Interviewer: The target is a bacterial 3'-5' exoribonuclease: MSRLWFDTEFIDDGRRIELLSIGVVRDDGATYYAEPIEADREAVNPWVRENVLPKLCGPQKARHEIAADLVAFAGANPEWWAYYADYDWVALCQLFGPMVDLPSGWPMFCRDLEQLAVDLGIDIESSVPPSGQHHALADAEWTRAAWDFCQSVKLGSESVL

The starting nanobody, numbered sequentially along its chain, is: QVQLVESGGGLVQPGGSLRLSCAASGFPLSSPYTRVSGWFRQAPGQGLEAVAAIIGELAYTYYADSVKGRFTISRDNSKNTLYLQMNSLRAEDTAVYYCAALVRDESNLGKYEKYWGQGTLVTVSS

Computed backbone of the complex, before any changes:
């Protein structure tokens, strides 16, 4: 079983979600980052144009290459985490077509760091301030760090030795 | 064998300072498998509270709201030692302070080990 934390930047026009970049951190510290070459960068809103597009520095790859890379990177039976995961998960899953075409052993749902934090009574951004980089890999690395903090809080609430 | 040993506790007046040390042995605090290293405390009649932590390879930090601006966590990799510098101490900081680490099991990557020190008492009193 492999645990992964990811984040995406995407175009969201209220009807469609289109992936601009994906960053992934694996439980062993390995990282993955790519930008779909097919993305329609002319269709971005002003905020994305000003804050996200300048951070896109490659590598650019075809969507099918990113999908294959993610299969190899995630391994068998992956556990996927993201922060406010709904749109990130849709953007990732669309690399494979409809949800039912996800690779064998992959979950049909993503785990959400915000849900974990809420269940623990943690304001996660106050507790572990993000770097504010608006880059998918940097944000994925923060997501893993914040997840680790949540695990350490669970330890404290369960026992003292 | 894994061990965490706290030192530096004691009696101090309000407004004073103390520095707690936690010497780790049996694993490196700087290892990518050491996912969290930090300090917890337990005041009389209270539950255990996370005080400060260093998180992950990028060294994100956590501080409890009650200690922000007064306490500083740090790590000396050459001595494999975690520190908590406590300034402007208040009576409510009185507690047993525990060093703790969350360590990823090298042989089972889905499993984490929990290590705790014995605790060191800090008393802030006139």

Designer: All structures and binding changes here are computed predictions, not experimental observations.

Interviewer: What does R to V at position 35, in the binder's CDR1, do?

Designer: Predicted binding is reduced. R35 forms salt bridges with the target's D27 and D148 and rests against R144, despite their like charges. The valine variant has no reliable pose, but a short, neutral side chain cannot make those bridges, which may explain the loss.

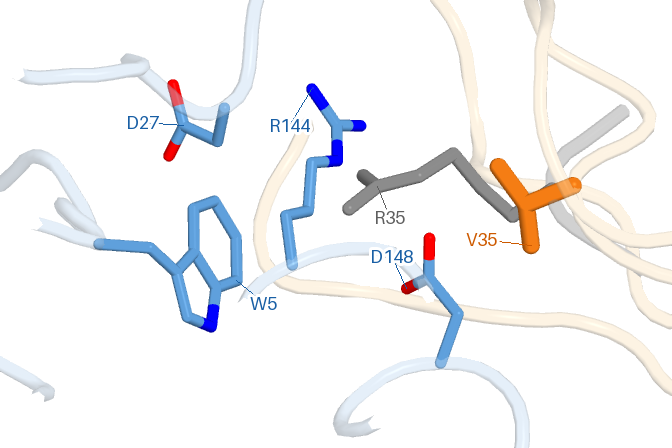
R to V at position 35, with the old side chain gray, the new one orange, and target residues including D27, R144 and D148 blue. Throughout, dashed lines are the polar contacts of just the one model drawn; a bond that most other predictions lack is treated as absent in the text.

Interviewer: And Y to V at position 112, in CDR3?

Designer: It comes out far behind the starting design in the prediction. Y112 lies against the target's W147 and hydrogen-bonds to D27. The variant cannot be placed with confidence, so I can only infer that valine is too short to cover the tryptophan.

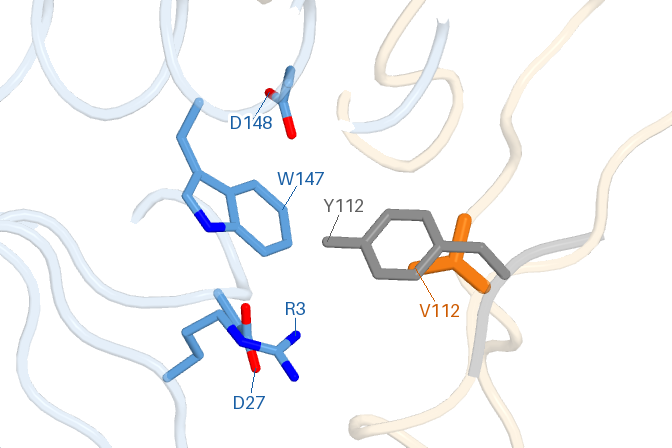
Y to V at position 112, near target residues R3, D27, W147 and D148.

Interviewer: What about S to D at position 30 together with G to L at position 110?

Designer: Predicted binding is greatly improved, and this becomes the working design. Position 30 has no lasting target contact either way. G110 only grazes the target's M1 and R3, whereas leucine settles against M1. That hydrophobic contact may outweigh losing the bonds from binder R35 and Y112 to target D27, but neither mutation can be credited alone.

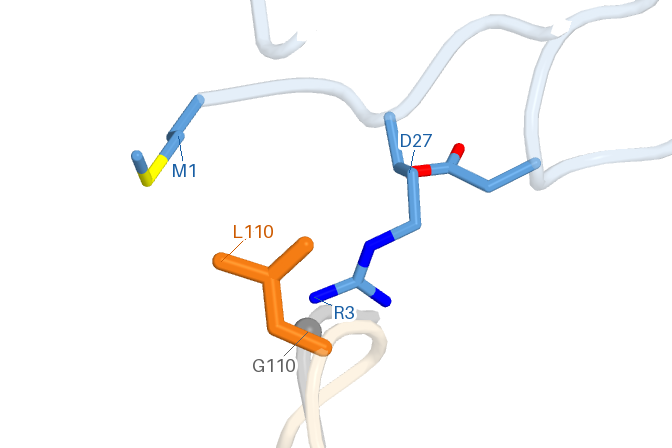
G to L at position 110, near target residues M1, R3 and D27.

Interviewer: How does R to K at position 104, in CDR3, fare?

Designer: It underperforms in silico. R104 rests on the target's D27, forming a salt bridge and a hydrogen bond to its backbone. Lysine keeps only the bridge and brings its charge near the target's R3. Binder R35 regains bonds to D27, apparently without making up the difference.

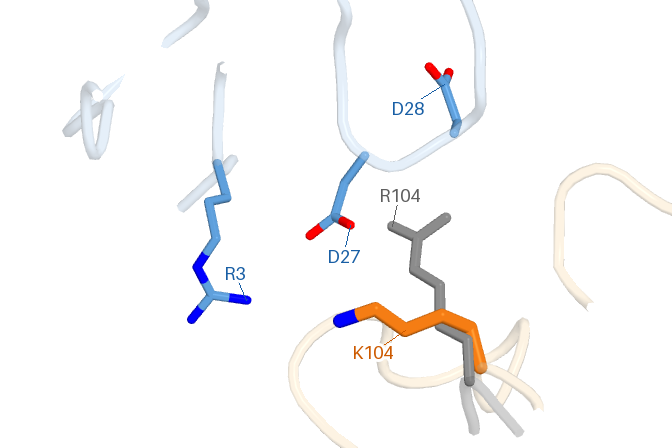
R to K at position 104, beside target residues R3, D27 and D28.

Interviewer: And Y to F at position 60, in CDR2?

Designer: Predicted binding is essentially unchanged, so tyrosine stays. Both rings lie against the target's V128, W142 and A145, and phenylalanine also meets E141. On this largely hydrophobic patch, the hydroxyl seems dispensable.

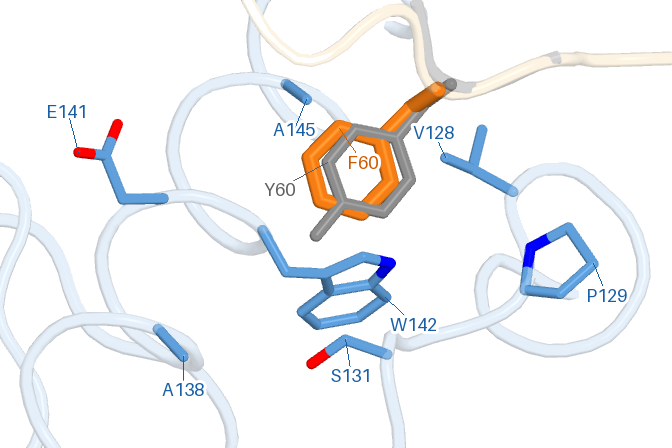
Y to F at position 60, with target residues including V128, E141, W142 and A145.

Interviewer: What happens with R to Y at position 104?

Designer: It comes out about level in the prediction and is not kept. Tyrosine gives up arginine's bonds to the target's D27 and only skims the nearby surface. However, it removes a positive charge near the target's R144, and binder L109 gains contact with target D28. The losses and gains may cancel.

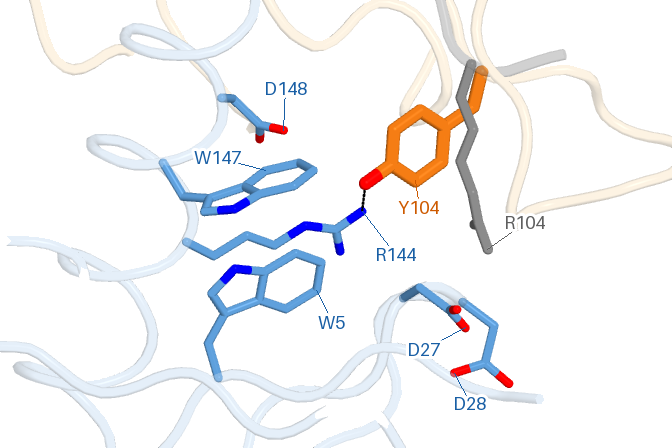
R to Y at position 104, with target residues including D27, R144, W147 and D148.

Interviewer: Suppose I to V at position 55, in CDR2, comes with Y to R at position 112?

Designer: That variant is predicted to bind far more weakly. I55 sits against the target's V128, A145 and F149, and Y112 against W147. There is no dependable pose afterward. Shrinking one hydrophobic contact while putting a charge into another could harm both, though their shares are unknown.

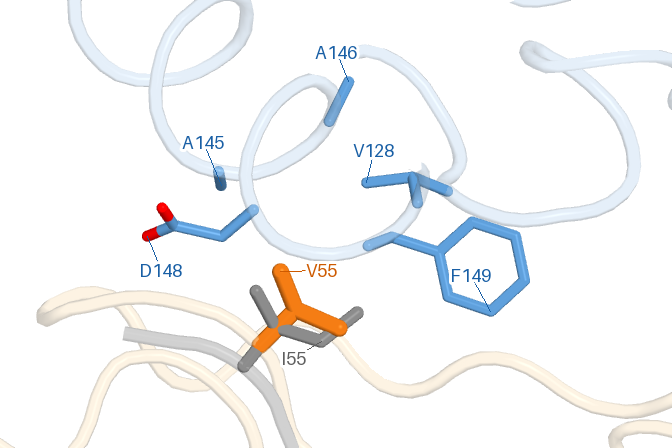
I to V at position 55, with target residues including V128, A145 and F149.

Interviewer: What about R to Q at position 104?

Designer: It strongly outperforms in silico and joins the working design. Glutamine loses the salt bridge to the target's D27 but keeps the hydrogen bond to its backbone. It also hydrogen-bonds to the target's R144, where arginine faced a like charge. Nearby, binder L109 gains contact with target D27 and D28, and binder L110 with target S2. A neutral amide can both donate and accept hydrogen bonds, which plausibly suits a spot between opposite charges. The tyrosine variant suggests that removing the charge is not enough.

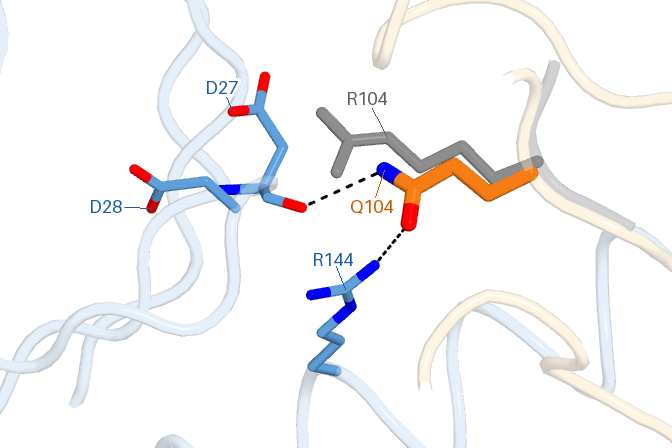
R to Q at position 104, beside target residues D27, D28 and R144.

Interviewer: How about Y to H at position 60 plus Y to F at position 112?

Designer: The pair comes out behind in the prediction. Phenylalanine preserves the contact with the target's W147, while histidine keeps V128 and A145 but loses W142. That points toward the smaller, more polar ring at position 60, although this variant does not isolate it.

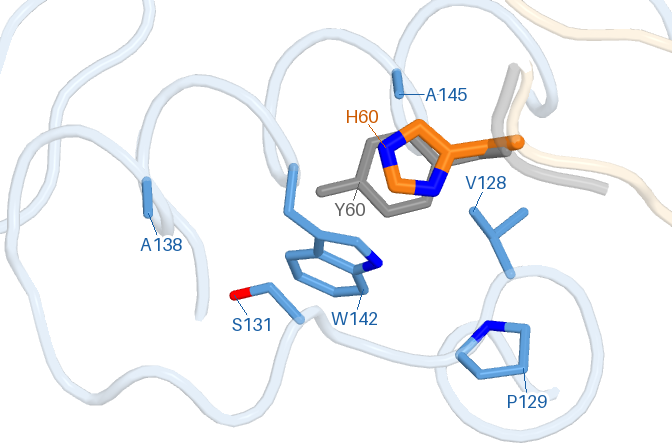
Y to H at position 60, with target residues including V128, W142 and A145.

Interviewer: And Y to L at position 112 alone?

Designer: Predicted binding is about the same, and the working design keeps tyrosine. Leucine still covers the target's W147 and also reaches Q151, so an aromatic ring seems optional. Its extra length may explain why it is tolerated where valine is not, though the valine variant has a different background.

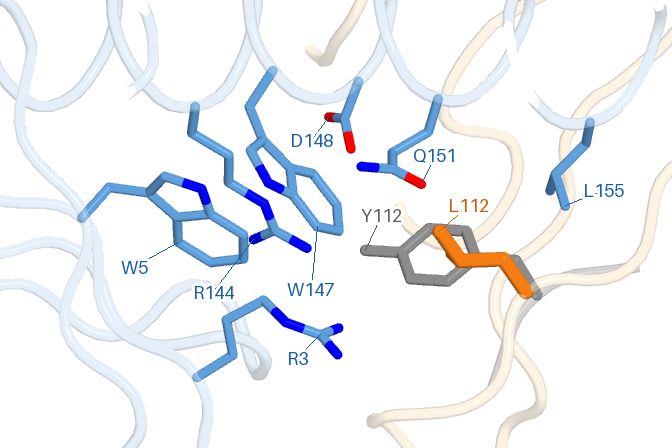
Y to L at position 112, with target residues including W147 and Q151.

Interviewer: What comes of I to F at position 55 with K to E at position 114?

Designer: Predicted binding is reduced. Phenylalanine meets the same target residues as isoleucine, while glutamate, in CDR3, stays against the target's L155 but loses lysine's salt bridge to E158. Binder L58 also loses contact with target E141, and binder K68 its hydrogen bond to the target's S126 backbone. Added bulk, reversed charge or both could be responsible.

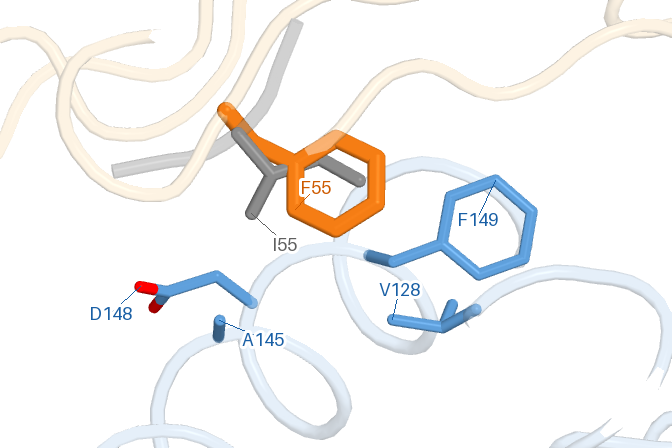
I to F at position 55, near target residues V128, A145, D148 and F149.

Interviewer: And Y to V at position 62 with Y to D at position 112?

Designer: This variant underperforms by a wide margin in silico. Y62, in CDR2, lies against the target's S127 and F149, and Y112 against W147. The new pose is too uncertain to read. Both replacements are smaller, and aspartate is charged, so poorer coverage of the target's aromatic residues is a reasonable guess.

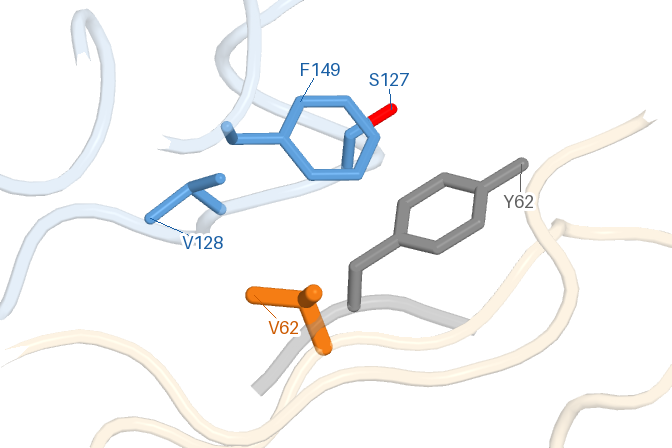
Y to V at position 62, near target residues S127, V128 and F149.

Interviewer: What does R to E at position 35 do?

Designer: It is predicted to bind much more weakly. Arginine forms a salt bridge with the target's D148 while sitting near the positive R144. Glutamate reverses this, pairing with R144 and lying against the negative D148. That looks like an even trade, so the contacts do not explain the size of the loss. Together with the valine result, it suggests that pairing with D148 matters more.

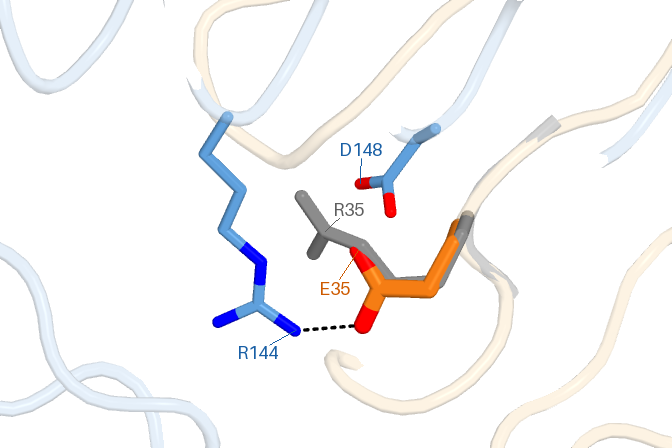
R to E at position 35, beside target residues R144 and D148.

Interviewer: How do A to K at position 53 and Y to G at position 62 fare together?

Designer: They come out behind in the prediction. Lysine, in CDR2, keeps alanine's contact with the target's F149 and adds a hydrogen bond to the S127 backbone. Glycine loses F149 and hardly reaches S127. Binder D65 and K68 gain hydrogen bonds to target S126, but the new polar contacts may not compensate for the missing ring.

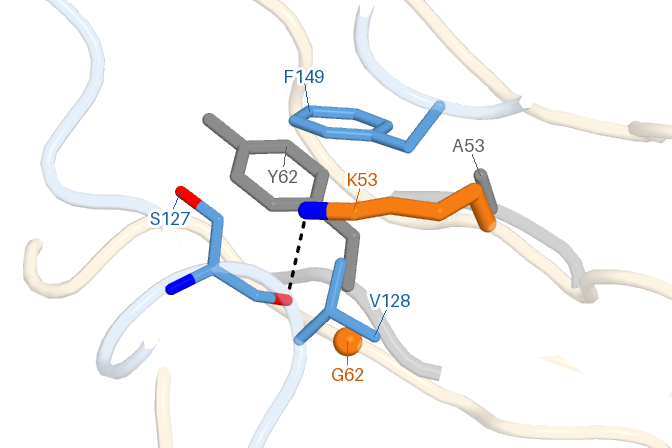
Y to G at position 62 and A to K at position 53, near target residues S127, V128 and F149.

Interviewer: What about K to L at position 114?

Designer: It is predicted to bind more tightly and is carried forward. Leucine gives up the salt bridge to the target's E158 but stays against L155, a natural hydrophobic partner. The binder's framework residues L48 and Y98 gain contact with target L161, and binder L102 trades target Q151 for D148. Binder K68 and W116 lose contacts with target S126 and V160, respectively. Better nonpolar packing near the target's C-terminus may outweigh those losses.

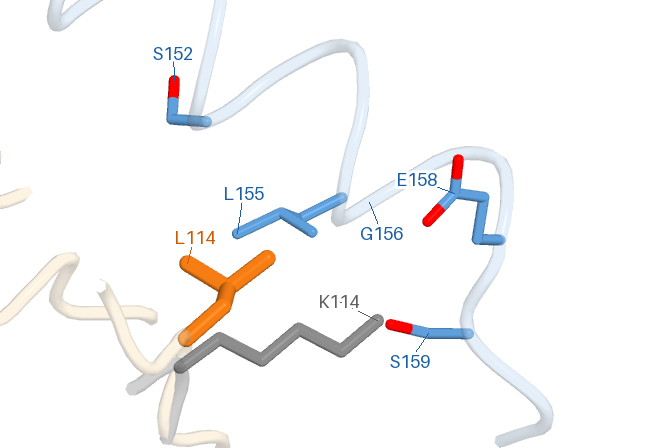
K to L at position 114, with target residues including L155 and E158.

Interviewer: And Y to N at position 33, in CDR1?

Designer: Predicted binding is effectively unchanged, and tyrosine stays. Neither side chain touches the target consistently, which fits the lack of effect.

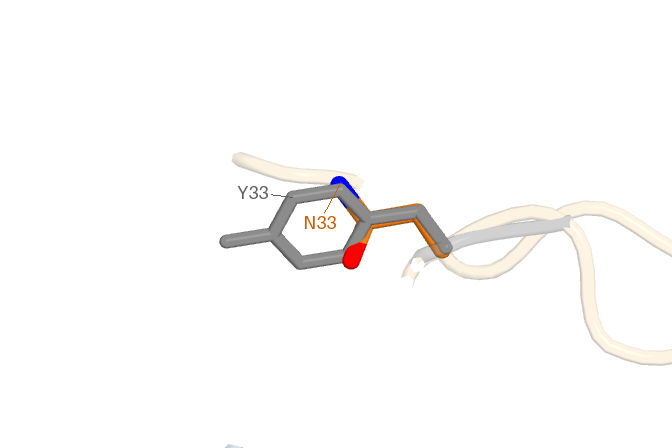
Y to N at position 33, with no target residue close enough to be drawn.

Interviewer: What happens with Y to W at position 60 and L to A at position 114?

Designer: The variant underperforms in silico. Tryptophan keeps tyrosine's contacts and adds the target's P130 and S131, while alanine still touches L155. Elsewhere the contacts shift, with binder Y98 leaving target L161 and binder W116 losing its hydrogen bond to target S159. Alanine may be too small to support that region, but a cost from tryptophan cannot be excluded.

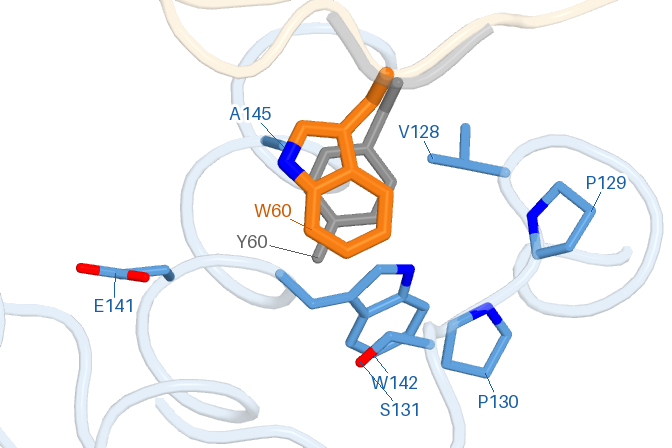
Y to W at position 60, with target residues including V128, P130, S131, W142 and A145.

Interviewer: Which design ranks highest overall?

Designer: The one combining S to D at position 30, R to Q at position 104, G to L at position 110 and K to L at position 114. It comes out far ahead of the start in the prediction, with a confidently modelled interface. Its sequence is: QVQLVESGGGLVQPGGSLRLSCAASGFPLDSPYTRVSGWFRQAPGQGLEAVAAIIGELAYTYYADSVKGRFTISRDNSKNTLYLQMNSLRAEDTAVYYCAALVQDESNLLKYELYWGQGTLVTVSS

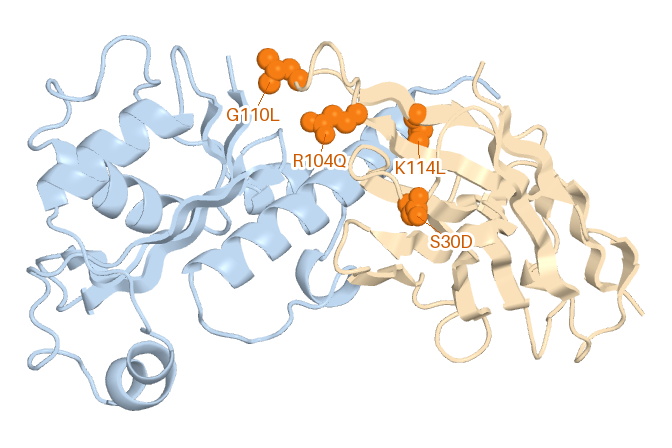
The whole final complex, with the target pale blue, the binder pale orange and side chains that differ from the start as orange spheres.

Interviewer: So what does this target want from a binder?

Designer: At its charged patch, the predictions favor arginine at binder position 35, paired with target D148, and glutamine at 104, linking the target's D27 backbone and R144.

Elsewhere they favor hydrophobic side chains of suitable size. In CDR2, that means I55, Y62 and tyrosine or phenylalanine at 60, together covering the target's V128, W142, A145 and F149. In CDR3, it means tyrosine or leucine at 112 against target W147, and leucine at 114 against target L155. Leucine at 110 covers the target's N-terminus, though its predicted benefit appears only alongside binder D30.

The predictions argue against valine or glutamate at 35, lysine at 104 and valine at 112. Less firmly, because the mutations come in pairs, they also disfavor a charge at 112, resizing 55, histidine or tryptophan at 60, removing the ring at 62, and glutamate or alanine at 114.